Designing a minibinder against a DUF6998 domain-containing protein

A tryptophan on a loop of the target, a DUF6998 domain-containing protein, marks one end of the binding site. Beside it runs a long helix, with leucines and isoleucines along one face and charged residues at the far end. The starting binder is a helical protein of 72 residues. All structures and binding effects described here are computed, and none has been measured.

Target sequence: MSDIQASTRREQEAVKHIVATIFSAQNALRDLAPQQRWAGMGNLLGDYGEFVALSNYNLRKGPSGADGYDAITSEGLKVQIKANHSSSSIGFRGEADLLLVLKIESSAEWKELYYGPFKPVKDKASYSKRDNKYTIPVAKLQQIAKPKS

Starting binder: HPEMSPEGYEELKRRLREIMPAVDEPPDESLLRSIADWLRKLIAVAEEHGFRELAEMARRLLDAIERILRSR

In silico complex, binder last:
Amino acid sequence: MSDIQASTRREQEAVKHIVATIFSAQNALRDLAPQQRWAGMGNLLGDYGEFVALSNYNLRKGPSGADGYDAITSEGLKVQIKANHSSSSIGFRGEADLLLVLKIESSAEWKELYYGPFKPVKDKASYSKRDNKYTIPVAKLQQIAKPKS
Amino acid sequence: HPEMSPEGYEELKRRLREIMPAVDEPPDESLLRSIADWLRKLIAVAEEHGFRELAEMARRLLDAIERILRSR
């Protein structure tokens, strides 16, 4: 049962290797043909971030097409998941109860940048009218995450 | 003009060699299709710039992935 909902360590390592190889291929393409940006990682990063979250955070996938969140905790709280690879800021829309932000390295290793209430992050984010979205710098997100002494 | 760092080149070759065990247990089909797309781009550019060993390694892997996808 847990094998179906949470990926095994072997599966997690396999997915990590594939994602890391894609990053390496992109870097090689950028070196060899620098006139092109070789973009298009957004969907992959989102999918990998969701995979990591569902595999490691005791979450279940939210309804298809849900606005503002991607997963649900065992207590029913709505979680928006963000994967950050190279950007200095996090963009988001909508509402959730919790926000999970994962840093994805070029090796496809990951770490948690933030896991906690959504509202404090939204309250400190800047709103872009042009893009109709909120943005927060990674540095400020990490400040919110710090434990108080 | 076209060049790769020695470290980057060796790292990519290492990853291409090591990825086949990762695909022996077929992962999500969407991920297999994604790496196949990137391998096609890599092969085309590597061949254009004369990186024959890299292109051959990438093609062997692409062929294996396509075989897995056809069996689905």

Each mutant is made from the incumbent, the best design so far, and its mutations are kept only if it improves on that design.

R15Y/K41R changes binder Arg15, which lies against target Ala20 and Thr21 and hydrogen-bonds to Ser24, and binder Lys41, which rests on target Leu29 and Trp38. Predicted affinity is greatly decreased relative to the starting design. No reliable bound structure emerges. Losing the arginine's contacts may contribute, but the two mutations cannot be separated.

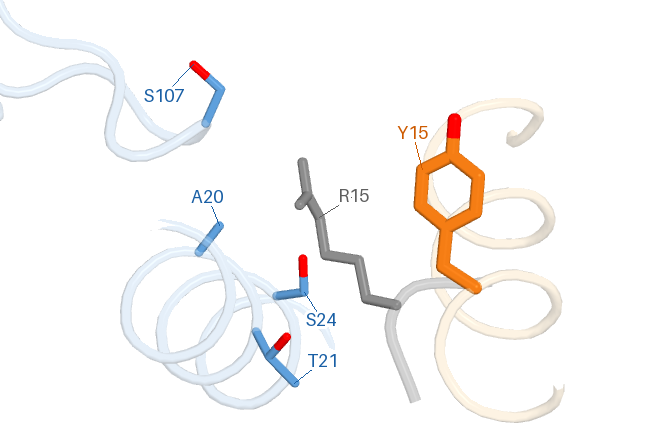
R15Y overlaid on the earlier pose near target Ala20, Thr21 and Ser24, with the old side chain gray, the new one orange and target residues blue. Here and below, any dashes link polar atoms that lie close in one sampled model; the text goes by what most predictions agree on, which may be fewer bonds.

M4I/V45A alters binder Met4, a loop residue against target Ala28 and Leu32, and binder Val45, which meets target Leu29, Leu32 and Trp38 from helix 2. The modelled interaction loses much of its strength against the incumbent. Both new residues keep only target Leu32, although binder Leu42 picks up target Leu29. Thinner coverage of this hydrophobic patch is the likely cost.

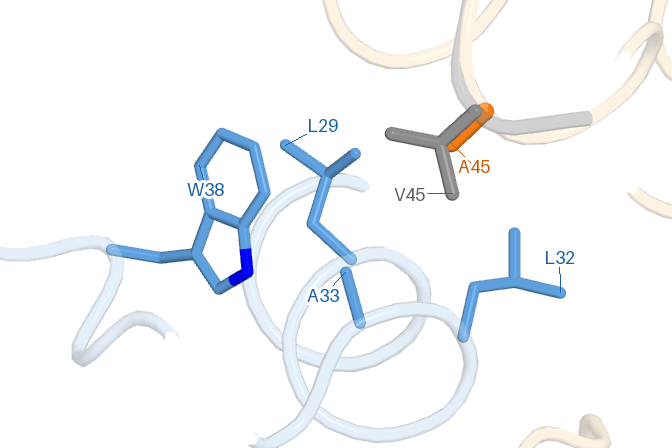
V45A beside target Leu29, Leu32, Ala33 and Trp38.

P2G/I19D replaces binder Pro2, which grazes target Leu32, and binder Ile19, which sits against target Ile18 and Thr21 from helix 1. Predicted binding is far down versus the incumbent. The binder's placement is uncertain, so there are no contacts to explain the loss or assign it to either mutation.

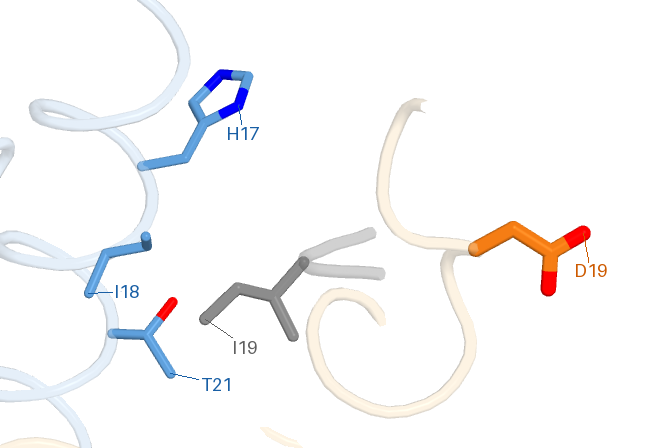
I19D overlaid on the earlier pose near target His17, Ile18 and Thr21.

P26V/S30R changes binder Pro26, in the loop after helix 1, and Ser30, in helix 2, neither of which touches the target consistently. Binding is expected to rise sharply, and this mutant becomes the incumbent. Binder Val26 meets target Val15, while binder Arg30 forms salt bridges with target Asp47 and Glu50, despite the like charge of target Lys61 nearby. The pose shifts, moving binder Leu12 from target Ser24 onto Ala25 and Leu29. The added nonpolar contact, the charge pairing and the new seating could all contribute.

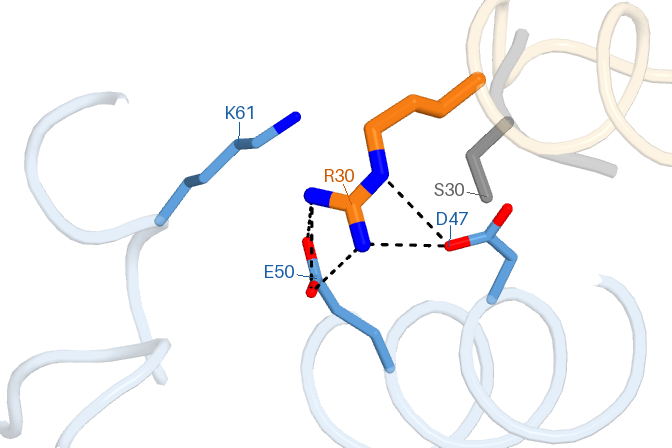
S30R near target Asp47, Glu50 and Lys61, with the old binder overlaid on the new pose.

E48N/L54E alters binder Glu48 in helix 2 and Leu54 in helix 3, which only brush target Gln36 and Leu29, respectively. As a result, much predicted affinity is lost. Neither new residue holds a contact, although binder Arg15 gains target Thr21 and binder Phe51 gains target Leu32. These small changes hardly explain the loss; a charge replacing leucine may disturb the binder's own packing.

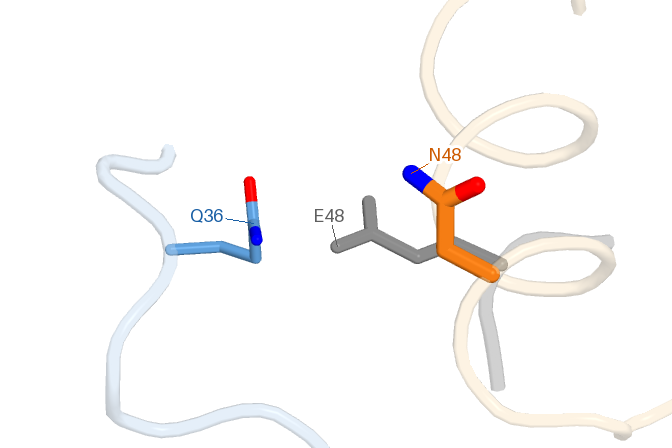
E48N beside target Gln36.

E18D/R30V shortens binder Glu18, which grazes target His17, and replaces binder Arg30, the partner of target Asp47 and Glu50. Computed affinity is greatly decreased relative to the incumbent, and no dependable pose is found. Valine cannot form salt bridges and is a poor helix former, as is aspartate, so either mutation could be responsible.

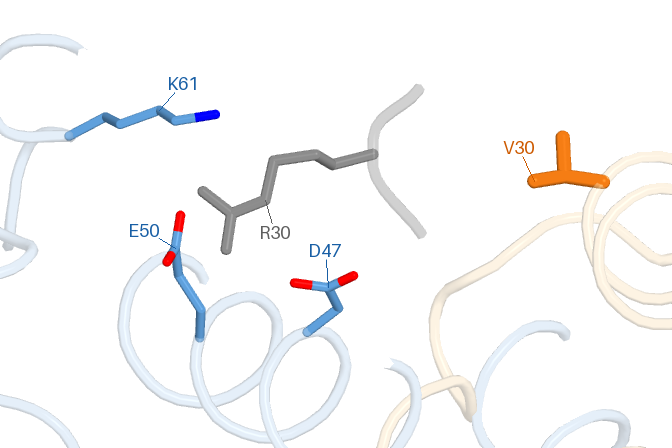
R30V overlaid on the earlier pose near target Asp47, Glu50 and Lys61.

L16R/R30K changes binder Leu16, a helix 1 residue at the edge of target Thr21, and exchanges the binder's salt-bridging Arg30 for lysine. The predicted interaction is much weaker than the incumbent's, with no trustworthy placement. Keeping a positive charge at position 30 is not enough here, perhaps because lysine pairs differently or because Arg16 disrupts packing within the binder.

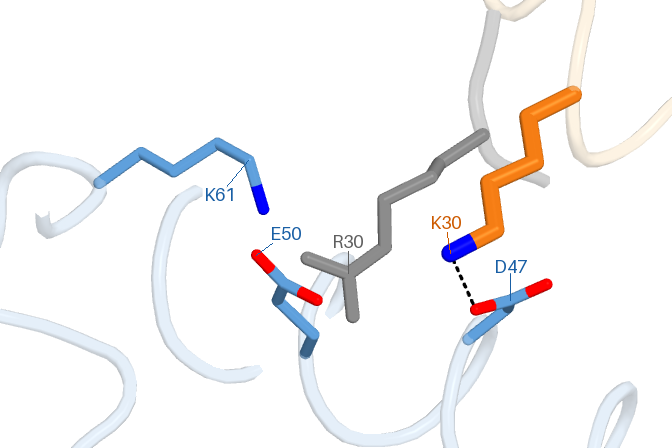
R30K beside target Asp47, Glu50 and Lys61.

E18V/L54M revisits binder Glu18 and Leu54, in light contact with target His17 and Leu29, respectively. Modelled binding is down versus the incumbent. Both new side chains remain marginal contacts. Elsewhere, binder Leu12 leaves target Leu29 and binder Arg15 loses its packing and hydrogen bond with target Ser24, which may outweigh a new contact between binder Phe51 and target Leu32.

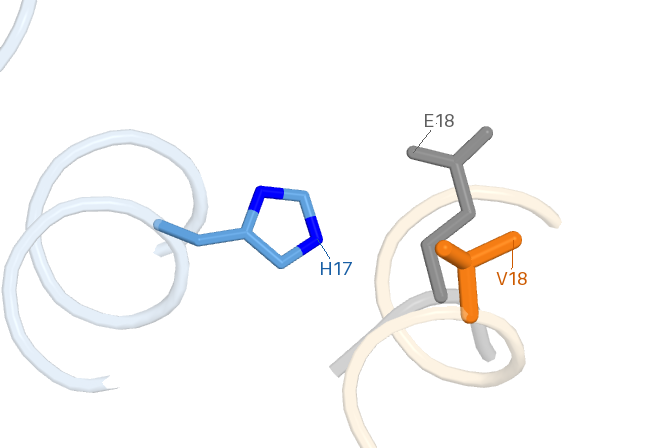
E18V beside target His17.

L12F/L42I alters binder Leu12, which lies on target Ala25 and Leu29, and binder Leu42, which meets that same Leu29 from helix 2. Binding is expected to fall steeply. Both replacements keep their partners, and binder His49 leaves target Gln36 while other contacts form. The contacts offer no clear explanation, though leucine's shape may fit better at one or both positions.

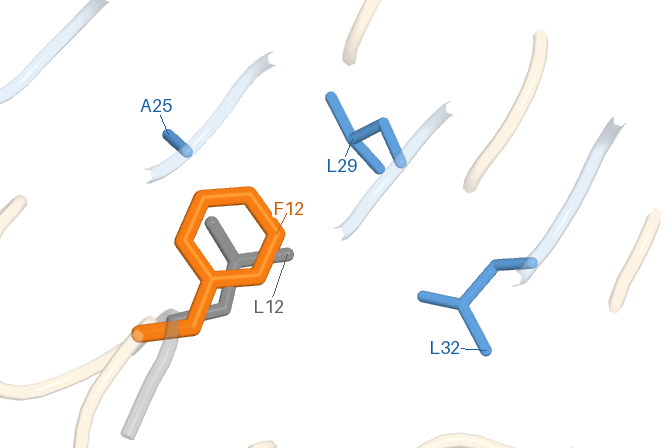
L12F beside target Ala25, Leu29 and Leu32.

L31F/L42K replaces binder Leu31, nestled among target Val15, Asp47, Tyr48 and Phe51, and binder Leu42, on target Leu29. Predicted affinity suffers a large loss, and the complex cannot be placed with confidence. The ring may crowd its pocket, or the lysine may bring a charge onto a hydrophobic surface.

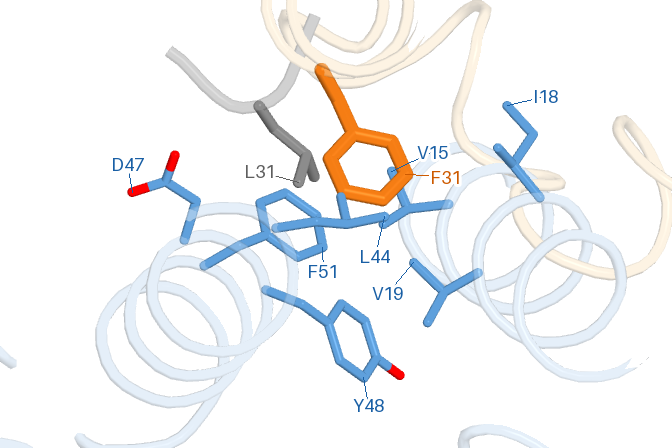
L31F overlaid on the earlier pose among target residues including Val15, Asp47, Tyr48 and Phe51.

A22M/R30A enlarges binder Ala22, which faces target Ala14 and Ile18 from helix 1, and trims binder Arg30, paired with target Asp47 and Glu50. Predicted affinity roughly matches that of the incumbent, which stays. Binder Met22 lies against target His17 and Ile18, while binder Ala30 only brushes target Asp47. Either the salt bridges are dispensable when helix-friendly alanine takes the position, or the methionine makes up for them.

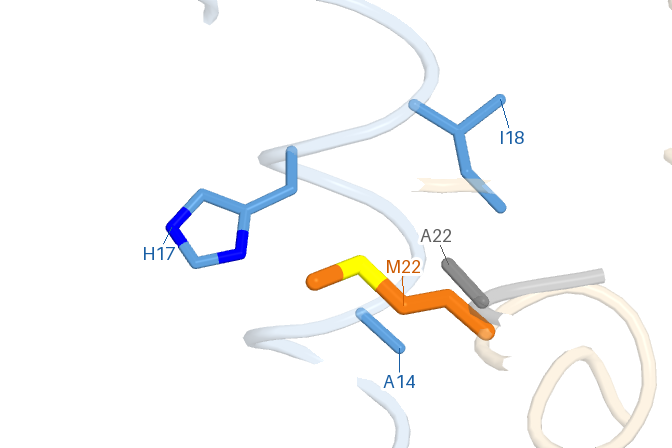
A22M beside target Ala14, His17 and Ile18.

M4F/R30I changes binder Met4, on target Leu32, and again removes the binder arginine that pairs with target Asp47 and Glu50. The computed interaction loses a great deal of strength against the incumbent. The pose shifts and neither new residue keeps a steady contact. Binder Ala22 also leaves target Ala14, and binder His49 leaves target Gln36, suggesting poorer seating along the site.

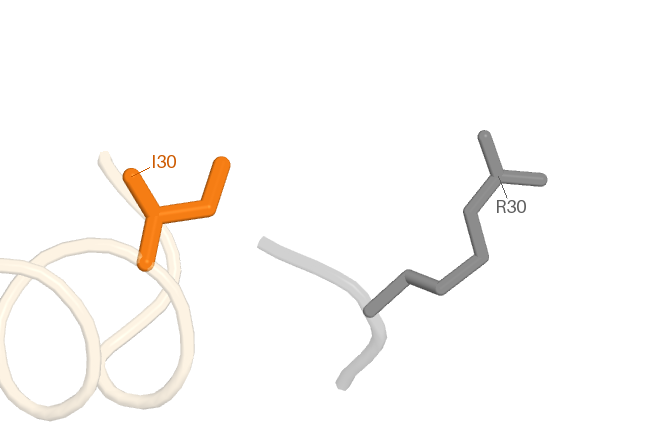
R30I with the old binder overlaid on the new pose and no target residue near enough to draw.

M4L/L54K alters binder Met4, against target Leu32, and binder Leu54, which skims target Leu29. Predicted binding is far down versus the incumbent, and no reliable pose results. Both mutants with a charge at position 54 fare worse than the one with methionine, which hints at a nonpolar role, although each carries another mutation.

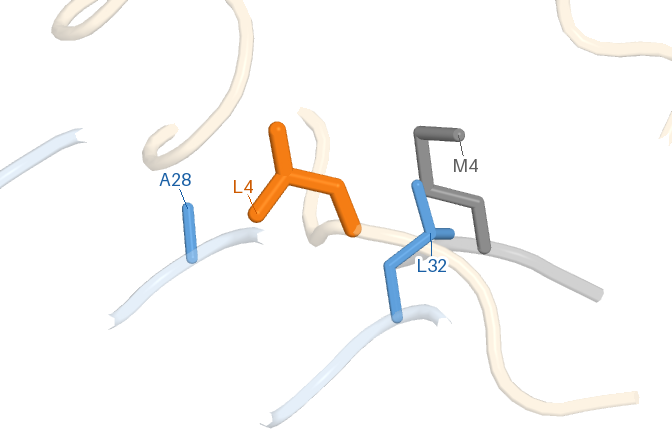
M4L beside target Ala28 and Leu32.

Y9V/L31F changes binder Tyr9, which grazes target Leu32 from helix 1, and binder Leu31, in its pocket of target Val15, Asp47, Tyr48 and Phe51. Binding is expected to fall sharply. Binder Val9 makes no lasting contact, while binder Phe31 gains target Val19 and Leu44 but loses target Phe51. Both mutants carrying L31F do badly, so the ring may fit poorly despite its wider reach, though it is never tested alone.

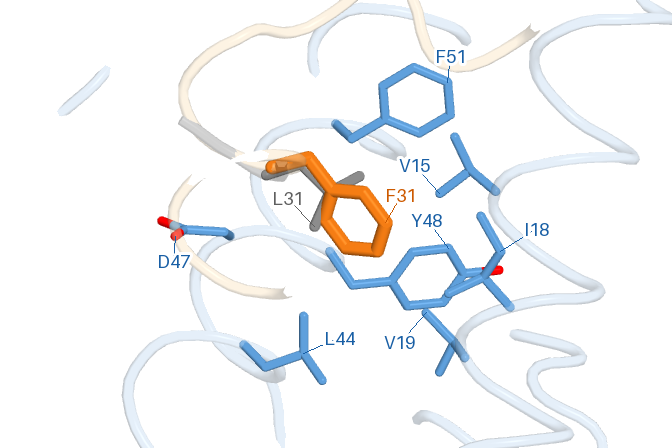
L31F among target residues including Val15, Val19, Leu44, Asp47, Tyr48 and Phe51.

D28P/K41Y replaces binder Asp28, a loop residue just reaching target Phe51, and binder Lys41, on target Trp38. As a result, much computed affinity is lost. Binder Pro28 settles on target Phe51 and binder Tyr41 on target Trp38. Contacts are traded elsewhere, with binder Leu31 losing target Tyr48 and binder Leu12 losing target Leu29. Proline may constrain the loop leading into helix 2, but the cause is unresolved.

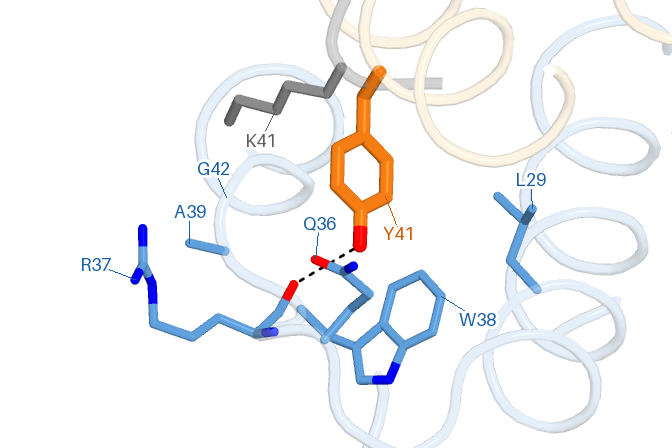
K41Y near target residues including Leu29, Gln36, Arg37 and Trp38.

L12E/I19V alters binder Leu12, on target Ala25 and Leu29, and binder Ile19, on target His17, Ile18 and Thr21. Predicted affinity is greatly decreased relative to the incumbent. Binder Val19 keeps the same partners, but binder Glu12 turns to target Ser24 and Ala28, hydrogen-bonding to the serine. The binder's Trp38 also changes partners and loses its hydrogen bond to target Gln26. Giving up the leucine's hydrophobic contact is a plausible cause.

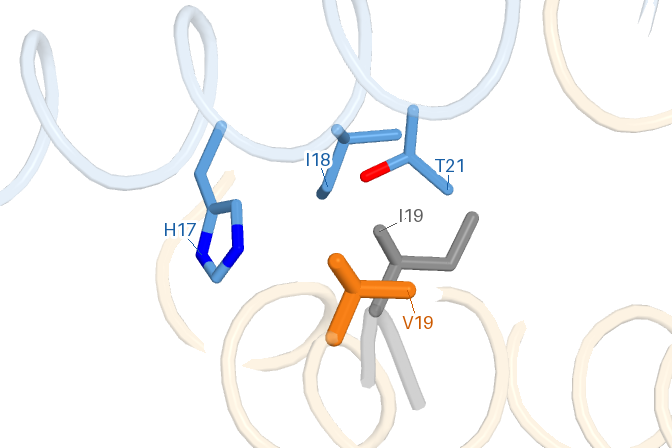
I19V beside target His17, Ile18 and Thr21.

I19D/P27R changes binder Ile19, against target His17, Ile18 and Thr21, and binder Pro27, a loop residue on target Glu11 and Phe51. The modelled interaction gains strength over the incumbent, and both mutations are kept. Binder Asp19 hydrogen-bonds to target His17 and Thr21 while still touching Ile18. Binder Arg27 hydrogen-bonds to target Ser7 and holds target Glu11 through a salt bridge and a backbone hydrogen bond. Binder Arg15 moves from target Ser24 to His17. Well-matched polar partners probably account for the gain. I19D fares badly alongside P2G in the starting design, so its value may depend on the pose, or Arg27 may supply the benefit.

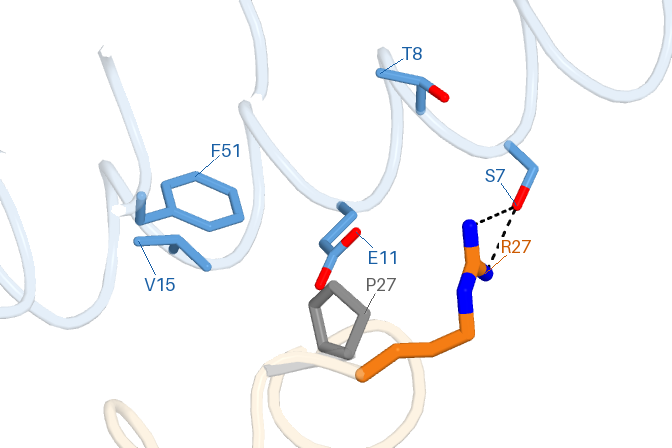
P27R beside target Ser7, Thr8, Glu11, Val15 and Phe51.

The best design overall carries I19D/P26V/P27R/S30R. It is predicted to bind far better than the starting binder, and its interface is modelled with confidence.

Final binder: HPEMSPEGYEELKRRLREDMPAVDEVRDERLLRSIADWLRKLIAVAEEHGFRELAEMARRLLDAIERILRSR

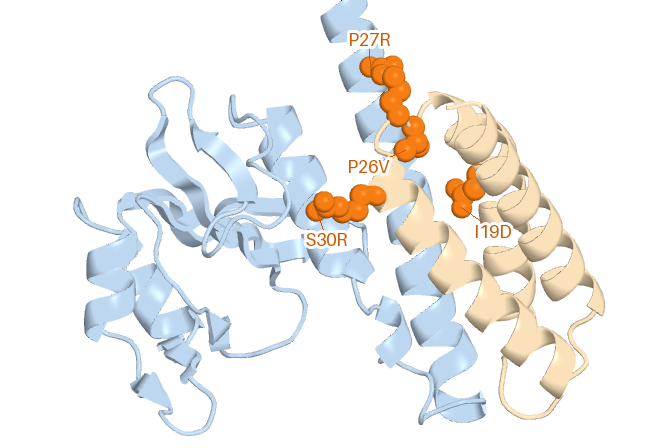
The final complex, with the target pale blue, the binder pale orange and the side chains that differ from the start as orange spheres.

The predictions favor a binder that covers the target's hydrophobic stripe and pairs with the polar groups beside it. The stripe calls for nonpolar side chains: binder Val26 and Leu31 around target Val15, binder Ile35 and Trp38 over target Ile22, binder Leu12 on target Ala25, and binder Met4, Leu42, Val45 and Phe51 across target Leu29, Leu32 and Trp38. For the polar groups, the favored arrangement has a short hydrogen-bond acceptor at binder position 19 facing target His17 and Thr21, binder Glu25 opposite target Arg10, and arginines at binder positions 27 and 30 reaching target Glu11 and Glu50. Alanine at position 30 is tolerated alongside A22M.

Because every mutant pairs two mutations, the warnings are provisional. On the binder, the predictions disfavor charges at positions 12, 16, 42 and 54, aromatic rings in place of Leu12, Arg15, Leu31 or Lys41, valine or isoleucine at position 30, and replacing Met4 or shrinking Val45 at the tryptophan end of the site.